Q: One helical glutamate on the bacterial toxin RelG is touched by both chains of an antibody Fv. How do replacements across this interface affect predicted binding?

The target, RelG: MGYTLRYHPSVKTEDLPKLDKRTAARIREAIETRLLTAPEEYGEPLRRTLKGYWKLRVGDYRVVFRVRDSDILILGIIHRKEVYRVMEKKRTKDSKR

The starting Fv: VH: QVQLQESGPGLVKPSETLSLTCTVSGFDISKHAKHWVRQAPGKGLEWLGVIYRLGRTNYNTPFTSRLTISVDTSKNQFSLKLSSVTAADTAVYYCARLFGDGLAHWGQGTLVTVSS VL: EIVLTQSPDFQSVTPKEKVTITCRASQSVDENLHWYQQKPDQSPKLLIKHADELESGIPSRFSGSGSGTDFTLTINSLEAEDAATYYCQQNEHEPYTFGQGTKLEIK

In silico complex, binder last:
Amino acid sequence: MGYTLRYHPSVKTEDLPKLDKRTAARIREAIETRLLTAPEEYGEPLRRTLKGYWKLRVGDYRVVFRVRDSDILILGIIHRKEVYRVMEKKRTKDSKR
Amino acid sequence: QVQLQESGPGLVKPSETLSLTCTVSGFDISKHAKHWVRQAPGKGLEWLGVIYRLGRTNYNTPFTSRLTISVDTSKNQFSLKLSSVTAADTAVYYCARLFGDGLAHWGQGTLVTVSS
Amino acid sequence: EIVLTQSPDFQSVTPKEKVTITCRASQSVDENLHWYQQKPDQSPKLLIKHADELESGIPSRFSGSGSGTDFTLTINSLEAEDAATYYCQQNEHEPYTFGQGTKLEIK
């Protein structure tokens, strides 16, 4: 029994292009080795407007994710100083659909 | 506020099973990793094991055949059973909650003495 | 299994001094190295997580640094209440492990 990893489309279109290849590879490795093993061990739950989401720290970046049953949805890969601003903006775009 | 409290017998005879319960309040244990740690008198901290939200366990290598960690979400409790104890299992036992990748919340600990 | 080796095992220090405690891992634990303080007859208390992130409520005289295998806990201007045993802990690889501890005493 294990987790299935899924990426929100905005990660590929908005977040990954901002990263150099080495940083992206480090973050991908952390997602695949830490989150697939134990998202609640390595992640920290977010609060307030992002309640229900989690973050994983990788250097200066935060991987924002959600866990449903055995699915892990990666919602953002965002610089630590911008997490709430960027995620609130992403949520507003999604809710208008 | 988050609280954890260990409970169980303080004295256990050799070869018997040590059984402890951690009762929690202020959070939903079903959504967090639940840990047990012990400390022999005058010694350092020793990680025993964890139970994760999907029920997977991981036990420190010396304990894989003797240790069982379980959870009762309806009572907001999780438990430790250590079989075939010896004097070497005399220790203070702590339950702890992982929060933000650190063991941020600990019970106050309970001493279990293994003696005839 | 990852072995965490702290140095020194014991240190007797004068108040107001800067204290440095090191933790060396037998293989890389990336940033997943955490520091705890334990006073006599008390539960451990989380000080620093992810090598350098100060836990809420912990005095700013505490700081941490390092990544990979070499980590440092620093106390700038030691106070009497800082007399305690300090442990590093990693959770990058199962089984999770603690260092052997560093005991600080006040001269």

A: That residue is Glu41, which hydrogen-bonds to VH His35 and VL Asn91. All structures and binding changes here come from computation, not measurement. Residues marked VH or VL are the binder's and the rest are RelG's, numbered sequentially along each chain rather than by an antibody scheme. Each candidate is made from, and compared with, the incumbent, the best design so far.

Q: What does VH Leu54Met do in CDR-H2?

A: It is predicted to weaken binding, so the starting design stays. The leucine rests against RelG Tyr3. The methionine cannot be placed reliably, which leaves the cause uncertain.

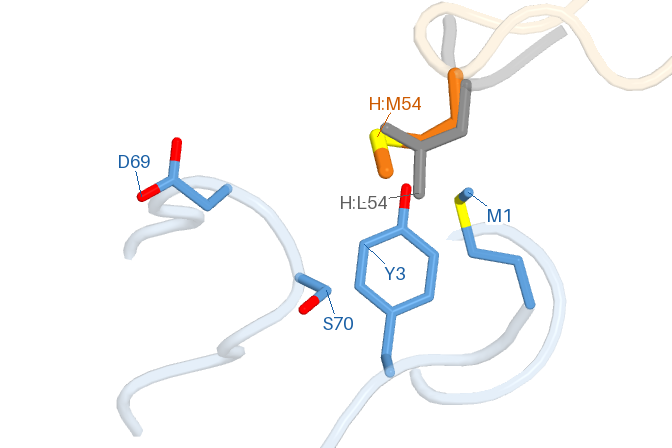
VH Leu54Met near RelG Met1, Tyr3, Asp69 and Ser70, with the old side chain gray, the new one orange and target residues blue. Only one of the repeated predictions is pictured each time, with dashes for its possible hydrogen bonds; the discussion ignores those that don't recur across predictions.

Q: And VL His93Arg, in CDR-L3?

A: This replacement is predicted to strengthen binding and is carried forward. The histidine only grazes Tyr42, and the arginine finds no lasting partner in this model. VL Asn32 and VL Glu92 also lose interactions with Tyr42, so the contacts do not explain the gain.

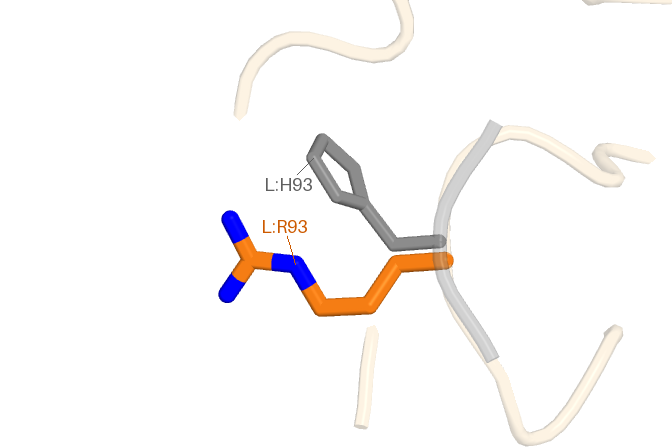
VL His93Arg, with no target residue near enough to draw.

Q: What about VL Glu92Tyr next door?

A: Binding is predicted to strengthen, making this candidate the incumbent. The glutamate begins with a salt bridge to Arg34, but with VL Arg93 present it merely brushes Arg34 and Tyr42. The tyrosine does the same, so no new contact accounts for its advantage.

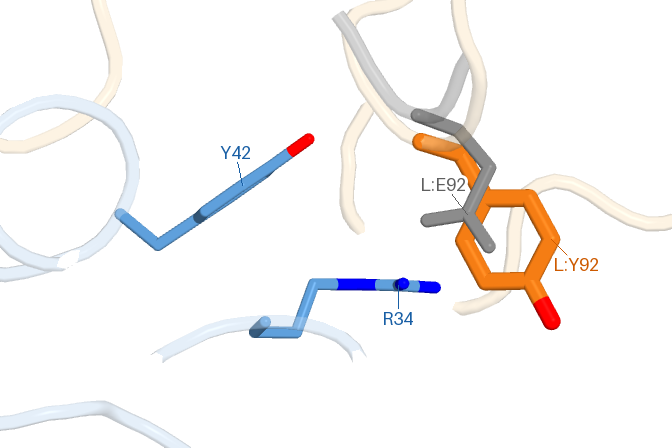
VL Glu92Tyr beside RelG Arg34 and Tyr42.

Q: How does VH Arg53Ile fare in CDR-H2?

A: It is predicted to weaken binding, and the arginine stays. Arginine lies against Tyr3 and hydrogen-bonds to it and to the backbone of Asp69. Isoleucine keeps only the packing and backbone hydrogen bond with Glu40, and VL Tyr96 loses a hydrogen bond to Tyr42. The position probably needs arginine's reach and polar tip, which a short hydrocarbon branch cannot supply.

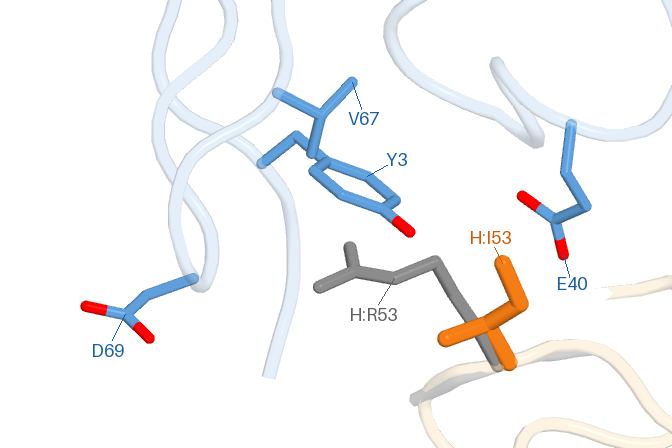
VH Arg53Ile among RelG Tyr3, Glu40, Val67 and Asp69.

Q: Does VH His32Ser, in CDR-H1, matter?

A: Predicted binding is essentially unchanged, so the incumbent keeps histidine. Either side chain only skims Glu40, leaving little to gain or lose.

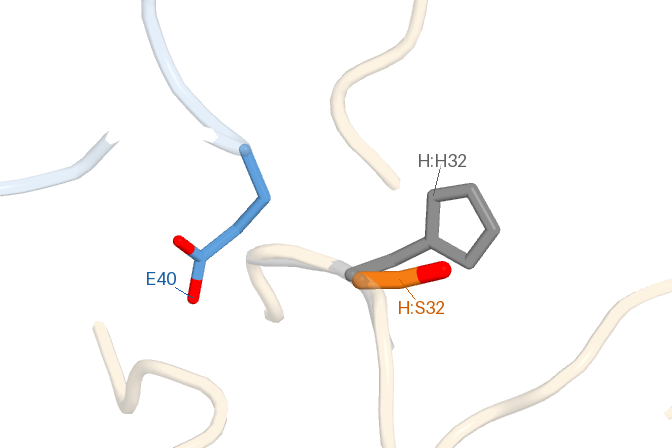
VH His32Ser next to RelG Glu40.

Q: What happens with VL His50Val in CDR-L2?

A: Valine is predicted to weaken binding and is set aside. Both residues sit against Arg57, so the contacts alone say little. A flat, polar imidazole may suit the arginine's flat guanidinium group better than branched valine does.

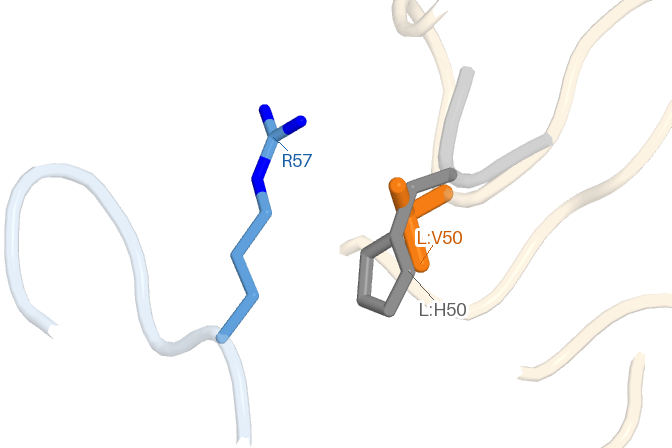
VL His50Val beside RelG Arg57.

Q: Back in CDR-L3, what of VL Tyr92Phe?

A: Binding is predicted to hold about level, and tyrosine remains. Phenylalanine keeps the faint touch on Tyr42, though not the one on Arg34. Since the side chains differ only by a hydroxyl, that group appears dispensable.

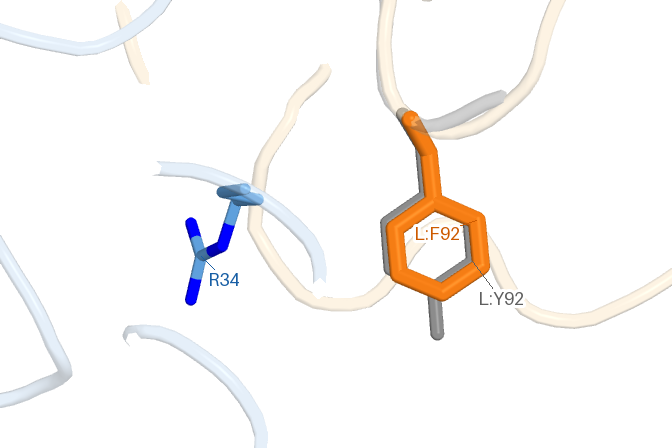
VL Tyr92Phe near RelG Arg34.

Q: And VL Glu31Tyr, in CDR-L1?

A: This candidate is predicted to weaken binding sharply, so the glutamate stays. Glutamate forms a salt bridge with Arg26 and a hydrogen bond to the backbone of Gly59. Tyrosine instead leans on Arg57 and hydrogen-bonds to Arg34 and the backbones of Arg57 and Val58. In this arginine-rich patch, those neutral contacts seem a poor exchange for a negative charge.

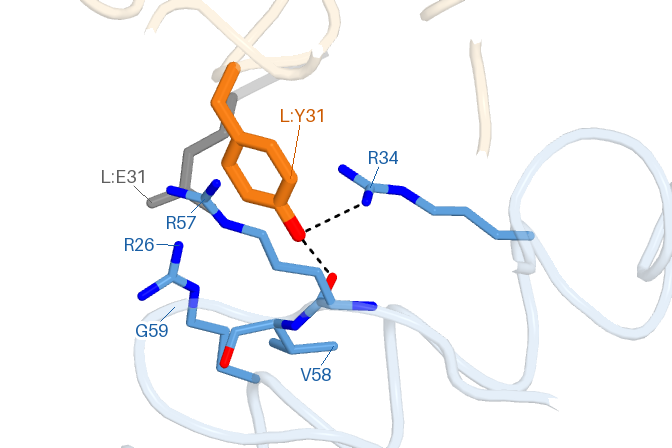
VL Glu31Tyr among RelG Arg26, Arg34, Arg57, Val58 and Gly59.

Q: What does VL Asp52Glu do in CDR-L2?

A: It is predicted to weaken binding, and the incumbent stands. Aspartate makes a salt bridge with Arg57, whereas glutamate holds no stable contact with RelG. Elsewhere, VL Asp30 loses its bridge to Arg26 and VH Asp101 its packing on Tyr42. The charge is the same, so the extra methylene probably carries the carboxylate out of position.

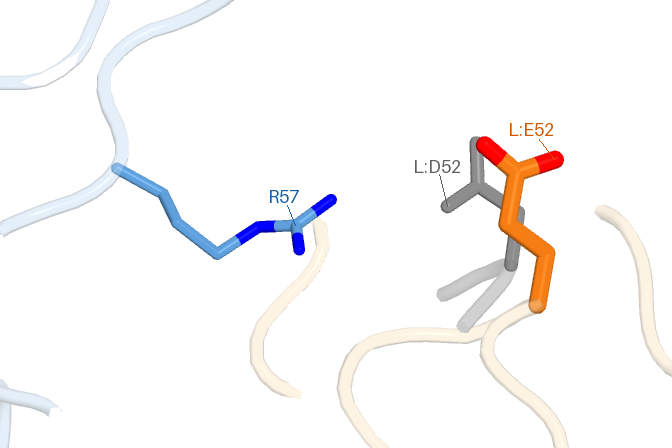
VL Asp52Glu near RelG Arg57.

Q: How about VL Tyr92Leu in CDR-L3?

A: Leucine is predicted to weaken binding greatly and is not kept. It makes a backbone hydrogen bond to Tyr42, where tyrosine has only glancing contacts, while the bridge from VL Asp30 to Arg26 disappears. With tyrosine and phenylalanine level, and glutamate and leucine behind, an aromatic ring seems preferred, though the direct contacts do not show why.

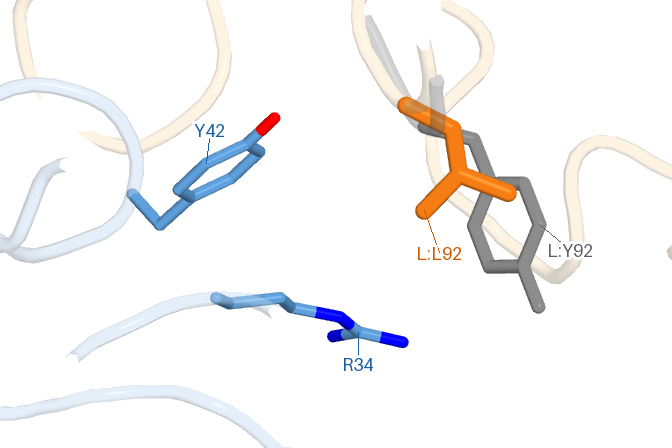
VL Tyr92Leu beside RelG Arg34 and Tyr42.

Q: What comes of VH Leu54Phe in CDR-H2?

A: The replacement is predicted to strengthen binding and joins the incumbent. Leucine rests on Tyr3 alone, while phenylalanine spreads across Met1, Gly2 and Tyr3. A broad, rigid ring plausibly covers this end of the chain better than leucine or flexible methionine.

The surroundings shift too. VH His32 now packs against Glu41 and takes over the hydrogen bond from VH His35, while VH Tyr52 trades Glu40 and Glu41 for Thr37. Some of the gain may come from that rearrangement.

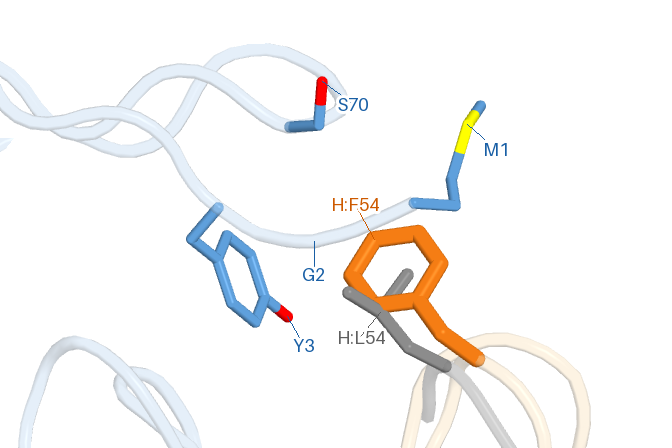
VH Leu54Phe near RelG Met1, Gly2, Tyr3 and Ser70, with the old binder overlaid on the new pose.

Q: What does VH His32Ser do in this new incumbent?

A: Again, binding is predicted to stay much the same, and histidine is retained. This time the CDR-H1 histidine presses against Glu40 and Glu41 and hydrogen-bonds to the latter, which serine scarcely reaches. VH Phe99 also comes off Trp54, and VL Asn32 off Arg34. A new hydrogen bond from VH Tyr52 to Tyr42 may compensate, or the lost contacts may be worth little.

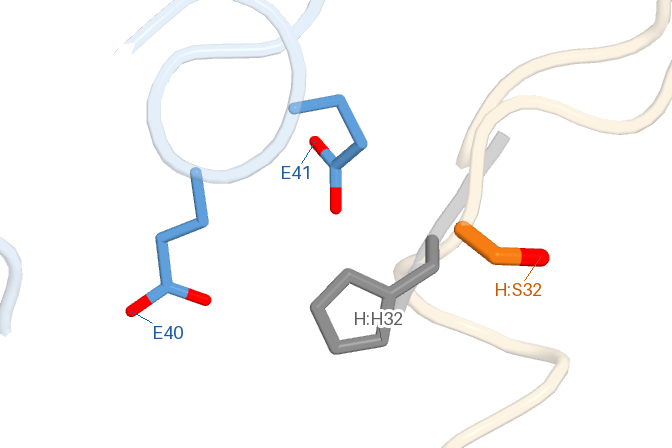
VH His32Ser next to RelG Glu40 and Glu41.

Q: And VH Asp101Arg, in CDR-H3?

A: Reversing this charge is predicted to weaken binding severely, so aspartate stays. In the incumbent it forms a salt bridge with Arg34, lies against Tyr42 and shares a backbone-to-backbone hydrogen bond with Glu41. Arginine keeps only the Tyr42 contact and pairs with Glu44 instead, while VH Arg53 loses its hold on Asp69. The new salt bridge apparently cannot repay those losses.

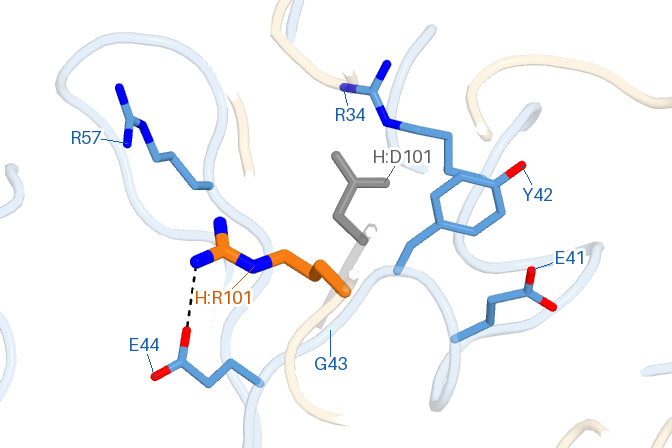
VH Asp101Arg among RelG Arg34, Glu41, Tyr42, Glu44 and Arg57.

Q: How does VL His50Trp compare, in CDR-L2?

A: Binding is predicted to weaken markedly, leaving histidine in place. Tryptophan still meets Arg57 and adds packing on Tyr42 and a hydrogen bond to Glu44. However, VH His32 loses its grip on Glu41, and VH Leu98 its packing on Tyr42. The larger ring may make its own contacts at the cost of unseating VH. Together with valine's result, this suggests a place suited to a small ring.

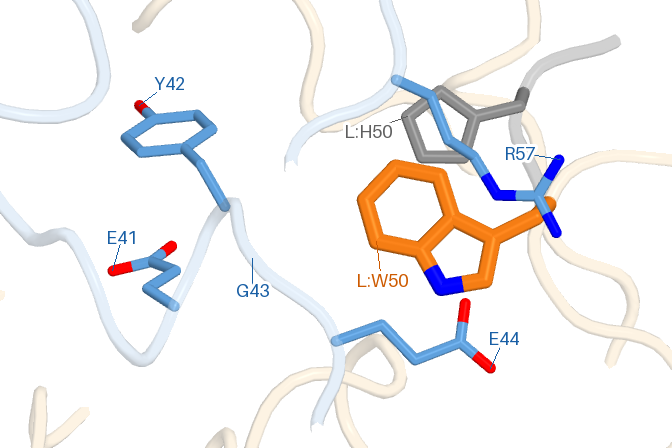
VL His50Trp among RelG Glu41, Tyr42, Gly43, Glu44 and Arg57.

Q: What about VL Asp30Trp in CDR-L1?

A: No appreciable change in binding is predicted, and aspartate remains. Its salt bridge with Arg26 gives way to tryptophan packing on the same residue, while VL Asn32 slips off Arg34. Aromatic faces can interact favorably with arginine, so the exchange may be roughly even.

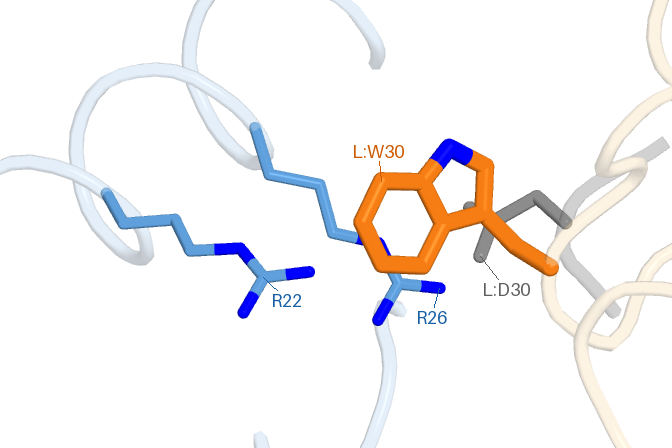
VL Asp30Trp near RelG Arg22 and Arg26.

Q: Which design is best overall?

A: It is the incumbent carrying VH Leu54Phe, VL Glu92Tyr and VL His93Arg, which together are predicted to strengthen binding greatly over the start. Its interface is modelled with confidence. There VL Arg93 forms a salt bridge with Glu29, a contact not seen when that replacement first enters.

Its sequence: VH: QVQLQESGPGLVKPSETLSLTCTVSGFDISKHAKHWVRQAPGKGLEWLGVIYRFGRTNYNTPFTSRLTISVDTSKNQFSLKLSSVTAADTAVYYCARLFGDGLAHWGQGTLVTVSS VL: EIVLTQSPDFQSVTPKEKVTITCRASQSVDENLHWYQQKPDQSPKLLIKHADELESGIPSRFSGSGSGTDFTLTINSLEAEDAATYYCQQNYREPYTFGQGTKLEIK

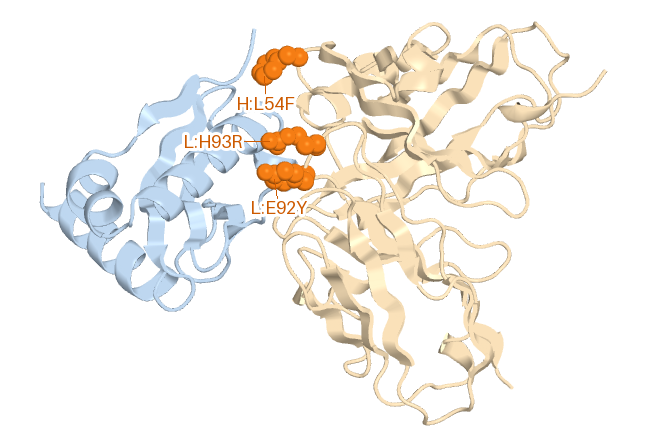
The whole final complex, with RelG pale blue, the Fv pale orange and the side chains that differ from the start as orange spheres.

Q: What does RelG want from a binder?

A: The predictions favor well-placed acids facing its arginines: glutamate at VL 31 for Arg26 and Arg57, the shorter aspartate at VL 52 for Arg57, and aspartate at VH 101 for Arg34, where the CDR-H3 backbone also holds Glu41. Around Tyr3, they favor a long hydrogen-bond donor, arginine, at VH 53 and a broad ring, phenylalanine, at VH 54. They also prefer compact histidine at VL 50 and, for less clear reasons, an aromatic residue at VL 92 and arginine at VL 93. VH 32 tolerates serine, and VL 30 tryptophan.

They argue against removing the charge at VL 31, reversing it at VH 101, lengthening the acid at VL 52, or putting aliphatic side chains at the positions that prefer rings. Extra contacts alone are a poor guide: tyrosine at VL 31 and tryptophan at VL 50 each touch more of RelG, yet both displace existing interactions and are predicted to weaken binding greatly.